The target is a homolog of stage 0 sporulation protein A from a Lachnospiraceae bacterium: MPVRILVIDDEKPLLHMMTDTLHRVCSKQDEIVSFSSAKELRRCEDRHFDVAFIDVRLGNISGVTFAKELLKDSPKCNIIYVTADDTVQAGIFSTRPSGYILKPYTDEEIRAELDNLRYPVSK

Our starting binder is this nanobody: QVQLQESGGGLVQAGGSLRLTCALSERTSRFLVTGWFRQPPGKEREFVASLGRSPSNTHYTDSVKGRFTISRDNAENTLYLQMNSLKTEDTAVYYCAALELLGGRSGRNIDYWGQGTQVTVSS

Folding the sequences together gives this model.
């Protein structure tokens, strides 16, 4: 079964960097959905995701706030936070994340996150 | 091998106070976030409070804001939850938890849990 992966980052060059990394690391059958803003979740018909790579800072809102909204529809989604800032919001723990990645990252680091998810993915 | 051990639970009247203690077998600086979860009778485990590496880096669930205070003593490797103005709905098993930062190199998160301590608030 293909894995459905969300990526959200309000900085489009960084959004493209993550999606490019995921295209190199993941199966070609996997579905990668990218948002540049939290508002795109409301427009999304299928809000069920297996994995979400979420920038901790999404413009004026926290990535933690976005993750909480996502988890309402996908309570077993594997949340992986991505940030340039090594100062970690304590609120991330409220979303039970599977991972936390500092920028810059490598393909190997992203692959390692996908190999150690908290929740099983559909097959 | 990380171990967490809670203490300080018990029976208390509504309006009272209780201080939970969590002894960690490792330095608190090893962990990205530490915190408390609780499981009320017949309900799923829910987030209560978390604390990052800085004392001011805290996050609370809405129902405990202003009543509960999370803190840490790094020299004693100890996490605390001060619970004031207790309500019957605070009755739960309280779990200490820690989220280990594996950083961008490994990309893994590992969370650790204590065995829990019962808090019962009588009216």
């Amino acid at each position: 079964m293909p894995v459905r992966i969300l990526v959200i980052d309000d900085e489009k060059p960084l959004l493209h960097m993550m999606t490019d990394t995921l295209h190199r690391v993941c199966s070609k059958q996997d579905e990668i959905v990218s948002f540049s803003s939290a508002k795109e979740l409301r427009r999304c018909e299928d809000r069920h995701f297996d994995v979400a790579f979420i920038d901790v800072r999404l413009g004026n809102i926290s990535g933690v706030t976005f993750a909480k909204e996502l988890l309402k529809d996908s309570p077993k989604c594997n949340i992986i936070y991505v940030t340039a800032d090594d100062t970690v919001q304590a609120g991330i723990f409220s979303t039970r994340p599977s991972g936390y990645i500092l920028k810059p990252y490598t393909d190997e680091e992203i692959r390692a996150e996908l190999d150690n998810l908290r929740y099983p993915v559909s097959k | 091998q990380v171990q967490l051990q809670e203490s300080g639970g018990g029976l208390v009247q509504a309006g009272g106070s209780l201080r939970l203690t969590c002894a960690l077998s490792e330095r608190t600086s090893r962990f990205l976030v530490t915190g408390w979860f609780r499981q009320p009778p017949g309900k799923e485990r829910e987030f209560v409070a978390s604390l990052g590496r800085s004392p001011s880096n805290t996050h609370y669930t809405d129902s405990v804001k202003g009543r509960f205070t999370i803190s840490r003593d790094n020299a004693e490797n100890t996490l605390y939850l001060q619970m004031n103005s207790l309500k019957t709905e605070d009755t739960a098993v309280y779990y200490c938890a820690a989220l280990e930062l594996l950083g961008g190199r490994s990309g893994r998160n590992i969370d650790y849990w204590g065995q829990g301590t019962q808090v019962t608030v009588s009216s």

Numbering runs sequentially along each chain, with no antibody scheme. Every structure and binding outcome here is a computer prediction, and none has been measured.

The site runs from target Val88 through a short helix containing Ala90, Ile92 and Phe93, then along a loop bearing Arg96 and Ser98, and into a strand at Tyr100. Target Lys68, Glu113 and Arg118 lie nearby. The starting nanobody meets this surface with all three CDR loops and part of its framework. We compare each candidate with the best design so far, which we call the parent sequence.

## Candidate 1: A98F

For A98F, the predicted binding outlook is strongly negative. Binder Ala98, in CDR3, only grazes target Phe93, and with phenylalanine there the nanobody has no reliable placement. Both its neighbours in the chain lean on Phe93, so a bulky ring may disturb their arrangement. We keep alanine.

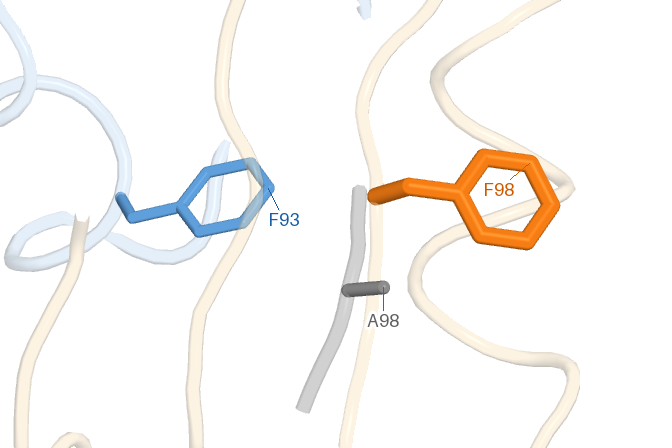
A98F beside target Phe93, with the old side chain in gray, the new one in orange and the target in blue. Here and below, any dashes link polar atoms that lie close in one sampled model; some don't hold up in repeat predictions, and the text doesn't count them.

## Candidate 2: S50V+G103L

On this target, S50V+G103L is a probable impairment, and a large one. Binder Ser50, in CDR2, hydrogen bonds to the backbone of target Ala90 and rests against Ala90 and Phe93, while binder Gly103, in CDR3, just reaches target Tyr100. The candidate yields no trustworthy complex. Valine lacks the hydroxyl for that bond, a plausible cause, though the leucine may contribute. Neither stays.

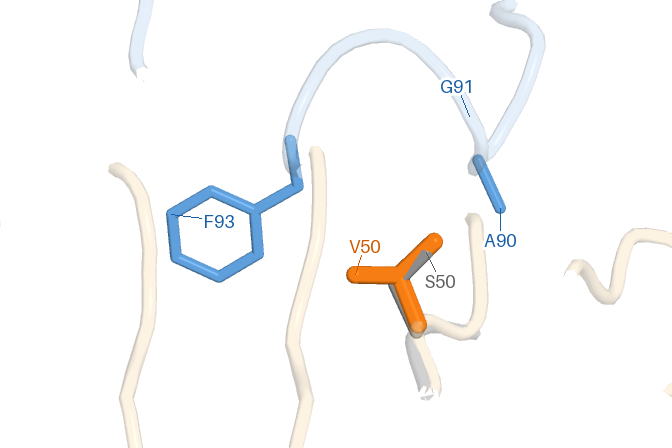
S50V near target Ala90, Gly91 and Phe93, with the candidate laid onto the parent's pose.

## Candidate 3: V33H+T34M

Once V33H+T34M is in the sequence, affinity is predicted to be far lower. In the binder's CDR1, Val33 nestles against target Ala90, Ile92 and Phe93, while Thr34 hardly meets the target. Afterwards, no convincing binding geometry emerges. A larger, polar histidine may suit this nonpolar patch poorly, but this pair cannot tell us which replacement is responsible. The parent sequence stands.

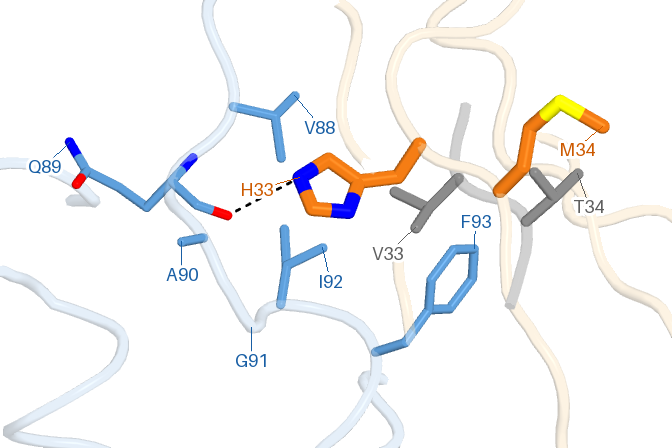
V33H+T34M against the target stretch from Val88 to Phe93.

## Candidate 4: R108A

The computed outlook for R108A is neutral. Binder Arg108, in CDR3, makes only glancing contact with target Glu113 and Asn116, and the alanine hydrogen bonds to Asn116 through its own backbone. The long charged side chain seems to add little in this setting. With no clear gain, we retain arginine.

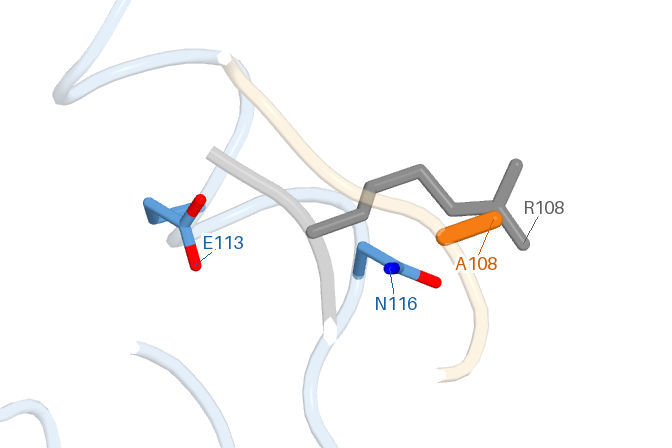
R108A beside target Glu113 and Asn116.

## Candidate 5: H59N+G104H

H59N+G104H is a probable wash in the modelling. Binder His59, in CDR2, hydrogen bonds to target Lys68 and lies against Ala90 and Gly91; asparagine keeps the packing but loses the bond. Binder Gly104, in CDR3, skims target Glu109, whereas histidine bonds to target Glu113 and contacts both it and Asn116. The loss and gain may cancel, and we adopt neither replacement.

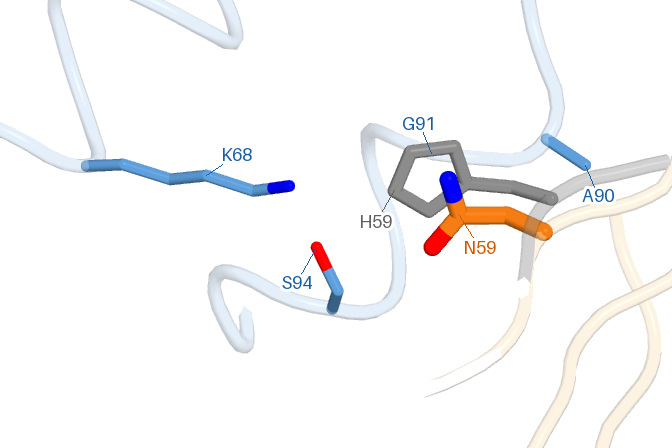
H59N among target Lys68, Ala90, Gly91 and Ser94.

## Candidate 6: N109S

With N109S in place, predicted affinity is higher. Binder Asn109, in CDR3, rests on target Ser98 and Gly99. Serine stays against Ser98 and forms a hydrogen bond with it, backbone to backbone. Nearby, binder Gly107 now pairs its backbone with that of target Tyr100, and binder Ser106 bonds to the backbone of target Leu102.

The smaller side chain may let CDR3 settle along the target strand. That appears to outweigh two lost contacts, binder Leu32 with target Tyr100 and binder Asn57 with target Gln89. This becomes the parent sequence.

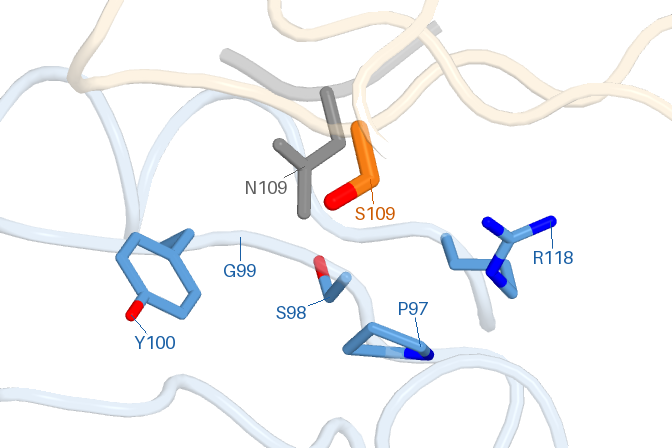
N109S alongside target Pro97, Ser98, Gly99, Tyr100 and Arg118.

## Candidate 7: T34M+D111E

The predicted binding outlook for T34M+D111E is positive. Binder Asp111, in CDR3, forms salt bridges with target Arg96 and Arg118. Glutamate, one methylene longer, keeps both and also reaches target Phe93. Binder Ser109 gains a bond to the backbone of target Pro97, while binder position 34 remains at the fringe of the interface.

The contacts point toward glutamate, but we cannot divide the credit. We carry both replacements forward. Since Met34 is tolerated here, histidine looks the likelier problem in candidate 3.

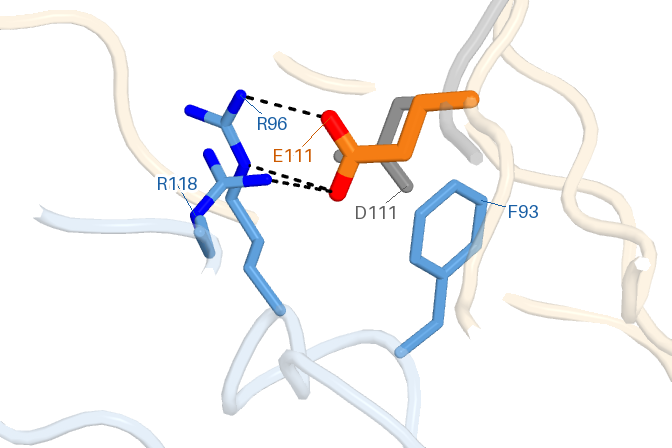
D111E with target Phe93, Arg96 and Arg118.

## Candidate 8: V33M+L51Y

V33M+L51Y is expected to impair binding severely. Binder Val33 sits against target Ala90, Ile92 and Phe93, and binder Leu51, in CDR2, scarcely reaches Ala90. The new sequence cannot be placed with confidence. Methionine is nonpolar but longer than valine, and tyrosine adds a ring, so crowding at either position is plausible. We discard both.

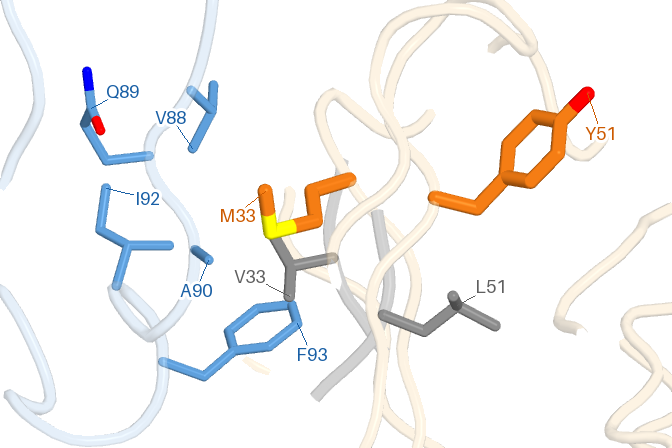
V33M+L51Y near target Val88, Ala90, Ile92 and Phe93.

## Candidate 9: V33L+S106G

Once we introduce V33L+S106G, modelled affinity is lower. Binder Leu33 keeps valine's partners and adds target Val88, but binder Leu99 loses target Ile92 and binder Glu111 loses target Phe93. Glycine also gives up binder Ser106's packing on target Leu102 and its bonds to the backbone of Tyr100 and Leu102.

Leucine may nudge its neighbours aside, or glycine may loosen CDR3. We stay with the parent sequence.

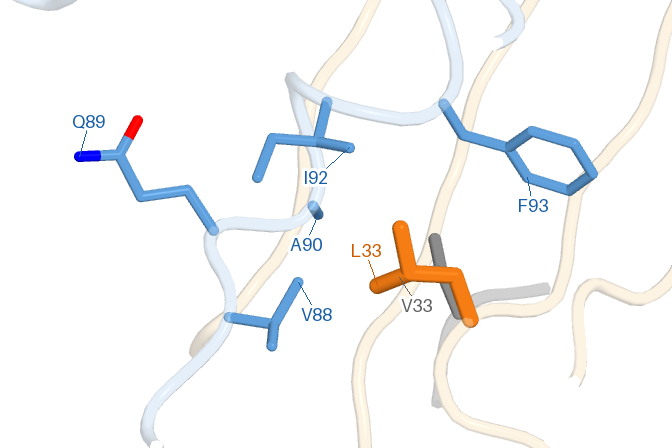
V33L against target Val88, Ala90, Ile92 and Phe93.

## Candidate 10: G107S

For G107S, the computed outlook is negative. Binder position 107 keeps its backbone pairing with target Tyr100 and gains a backbone bond to target Glu113, while binder Arg108 loses its own bond there. Binder Ser106 trades target Tyr100 and Leu102 for the backbone of Glu109, and binder Arg105 gains bonds to target Leu102 and Pro104.

These exchanges do not clearly explain the decline. Glycine may allow a loop shape that serine strains, and we keep it.

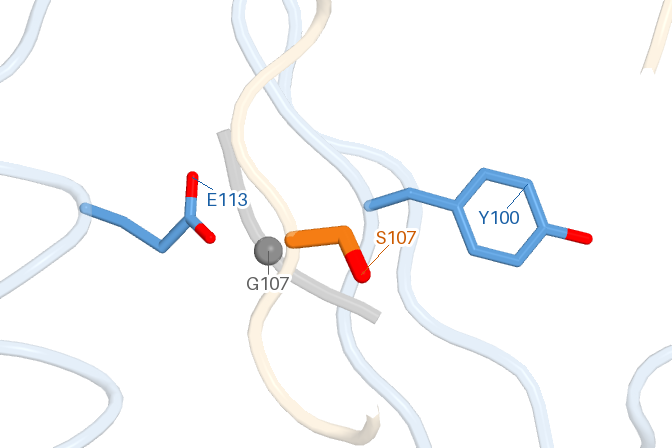
G107S beside target Tyr100 and Glu113.

## Candidate 11: V33K+H59R

V33K+H59R is predicted to be a major impairment. The parent sequence has Val33 on the target's nonpolar patch and His59 bonded to target Lys68; the candidate has no dependable bound arrangement. Lysine could bury a charge in that patch, and arginine could repel Lys68. Either might suffice, and both are dropped.

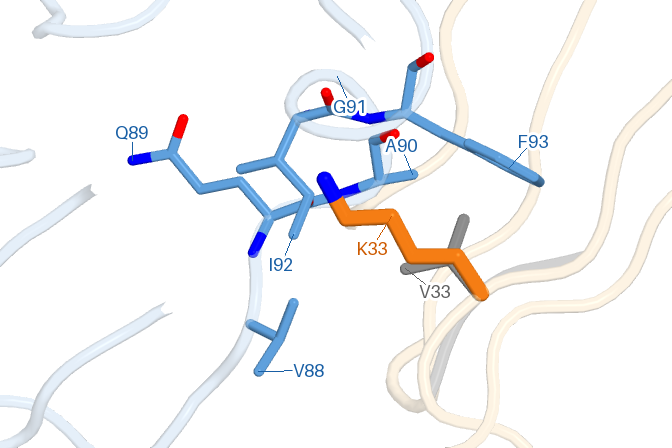
V33K near target Val88 through Phe93, with the candidate superimposed on the parent's pose.

## Candidate 12: S109T

With S109T in the sequence, expected affinity is about unchanged. Threonine preserves binder Ser109's bonds to target Pro97 and Ser98, adds bonds to Ser98 and Arg118, and touches target Gly99. Other contacts shift both ways, with binder Leu99 moving from target Ile92 to Pro97 and binder Ser106 losing its bond to target Tyr100. Extra local bonds need not improve the whole interface, and serine stays.

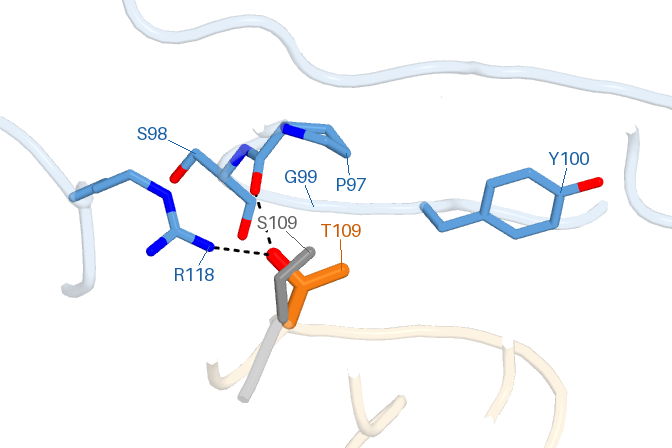
S109T alongside target Pro97 through Tyr100 and Arg118.

## Candidate 13: L32P+L51I

The modelled outlook for L32P+L51I is positive. Binder position 32, in CDR1, contacts target Val88 before and after, and binder position 51 still only brushes target Ala90. Binder Val33 gains contact with Val88, while binder Ser106 loses its bonds to target Tyr100 and Leu102, which suggests those bonds are dispensable.

The contacts offer little explanation. Proline and the beta-branched isoleucine both restrict the backbone, so either may steady a useful shape. Both enter the parent sequence.

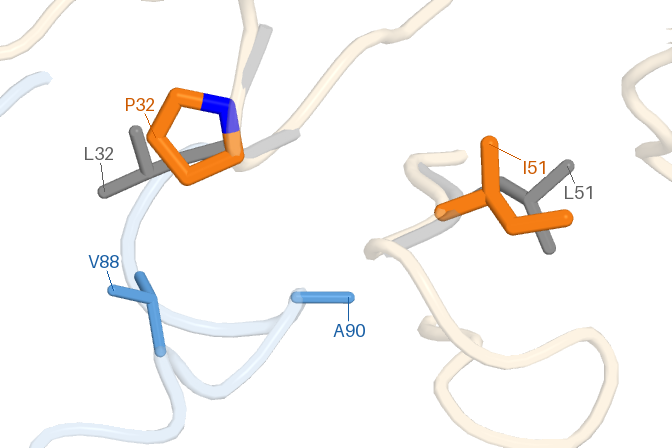
L32P+L51I with target Val88 and Ala90.

## Candidate 14: G52P+R105I

On this target, G52P+R105I is a probable and severe impairment. In CDR2, proline presses on target Ala90 where glycine only grazed it, and binder Asn57 loses its bonds to the backbone of target Val88 and Ala90. Binder Arg105 by now forms a salt bridge with target Asp86; isoleucine forfeits it and merely skims target Glu109 and Ala112. A distorted CDR2, the lost charge pair or both could be responsible. We keep neither replacement.

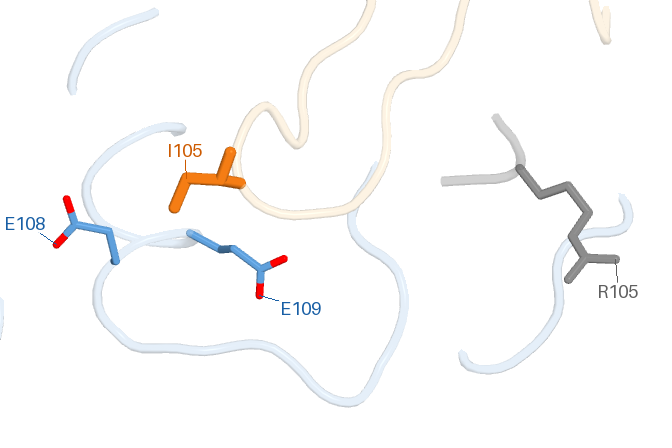
R105I near target Glu108 and Glu109, with the parent binder laid onto the new pose.

## Candidate 15: H59R

Once H59R alone is present, predicted affinity is far lower. Binder His59's hydrogen bond to target Lys68 gives way to two positive charges close together. Contact with target Ala90 also goes, leaving Gly91. Repulsion is the natural inference, especially as neutral asparagine was tolerated in candidate 5. This also means we cannot pin candidate 11 on its lysine. Histidine remains.

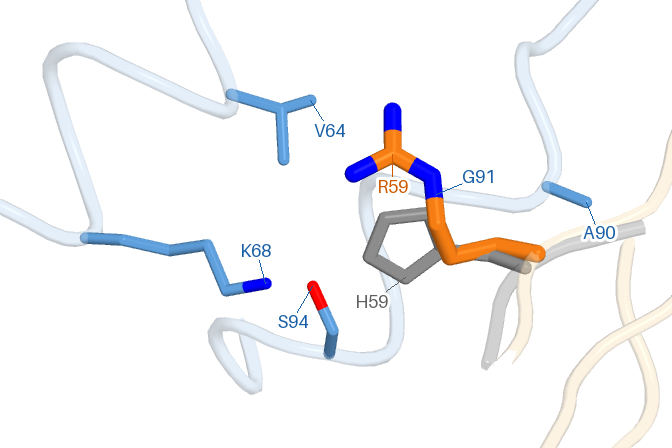
H59R among target Val64, Lys68, Ala90, Gly91 and Ser94.

## Candidate 16: S50W

For S50W, the predicted binding outlook is sharply negative. Binder Ser50 fits against target Ala90 and Phe93 and bonds to the Ala90 backbone, whereas tryptophan gives no credible complex. It removes the hydroxyl and probably overfills the space. Together with the valine in candidate 2, this suggests a need for a small polar residue, so we keep serine.

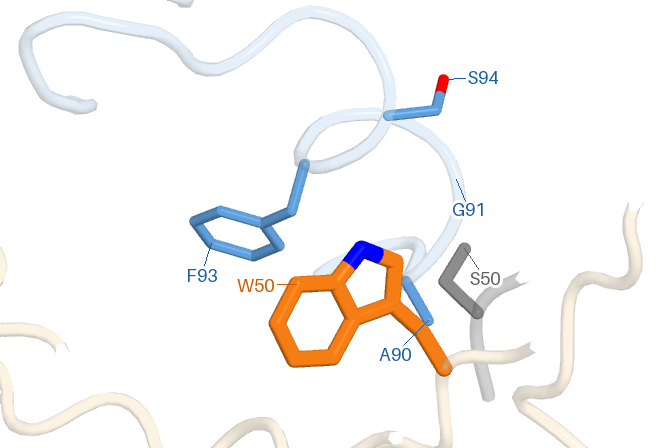
S50W beside target Ala90, Gly91, Phe93 and Ser94.

## Candidate 17: S109E+E111D

S109E+E111D is computed to be a large impairment. In the parent sequence, Ser109 bonds to the backbone of target Pro97 and Ser98, and binder Glu111 bridges target Arg96 and Arg118. Neither new residue holds a stable contact, and binder Arg105 loses its salt bridge with target Asp86.

Aspartate at 111 reached both arginines in earlier designs, so suspicion falls on Glu109, whose length and charge may displace CDR3. Both replacements are set aside.

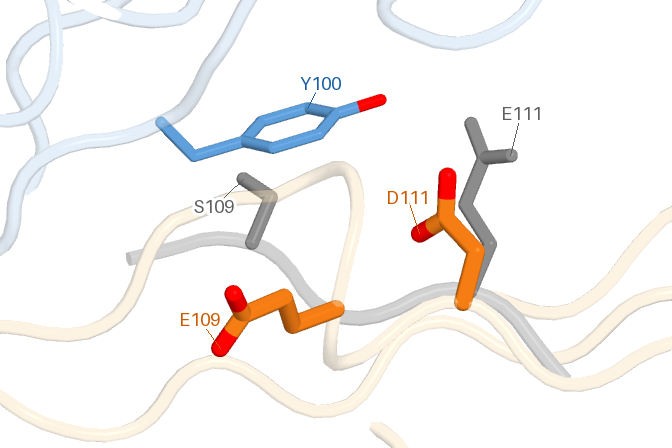
S109E+E111D with target Tyr100, the parent binder superimposed on the new pose.

## What this target wants

The best design is candidate 13, which carries L32P+T34M+L51I+N109S+D111E. It has a confidently modelled interface and is predicted to bind far better than the start.

Here is its sequence: QVQLQESGGGLVQAGGSLRLTCALSERTSRFPVMGWFRQPPGKEREFVASIGRSPSNTHYTDSVKGRFTISRDNAENTLYLQMNSLKTEDTAVYYCAALELLGGRSGRSIEYWGQGTQVTVSS

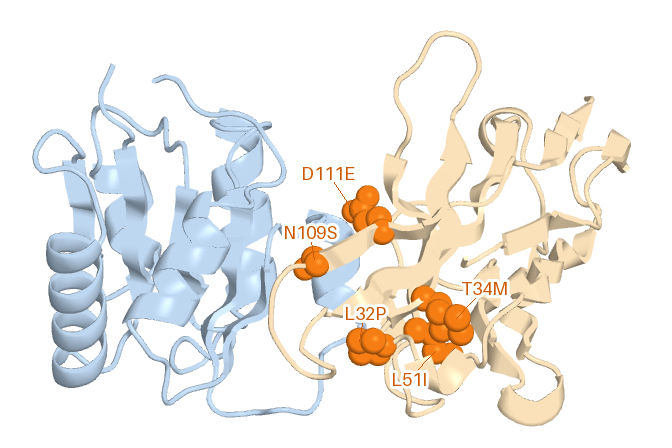
The whole final complex, with the target pale blue, the binder pale orange and side chains that differ from the start as orange spheres.

The predictions favor a close-fitting nonpolar cradle for target Phe93, built from binder Val33, Phe37, Phe47, Ala97 and Leu99. Beside it, they favor a small hydroxyl at binder Ser50 and an amide at Asn57 to bond with the target backbone, and a neutral polar residue such as His59 facing target Lys68.

In CDR3, they favor glycine at 107 and serine or threonine at 109, pairing with the target backbone at Tyr100 and Ser98. An acid at binder position 111, glutamate in the best design, meets target Arg96 and Arg118, and binder Arg105 complements target Asp86. Binder Pro32, Met34 and Ile51 accompany predicted gains, though their separate contributions are unknown.

The predictions argue against bulky rings at binder positions 50 and 98 and positive charge at 59. With less certainty, because these came in pairs, they also discourage larger residues at 33, proline at 52, losing the charge at 105 and glutamate at 109. Overall, they favor modest replacements that preserve the fit around target Phe93 and let CDR3 lie along the target strand.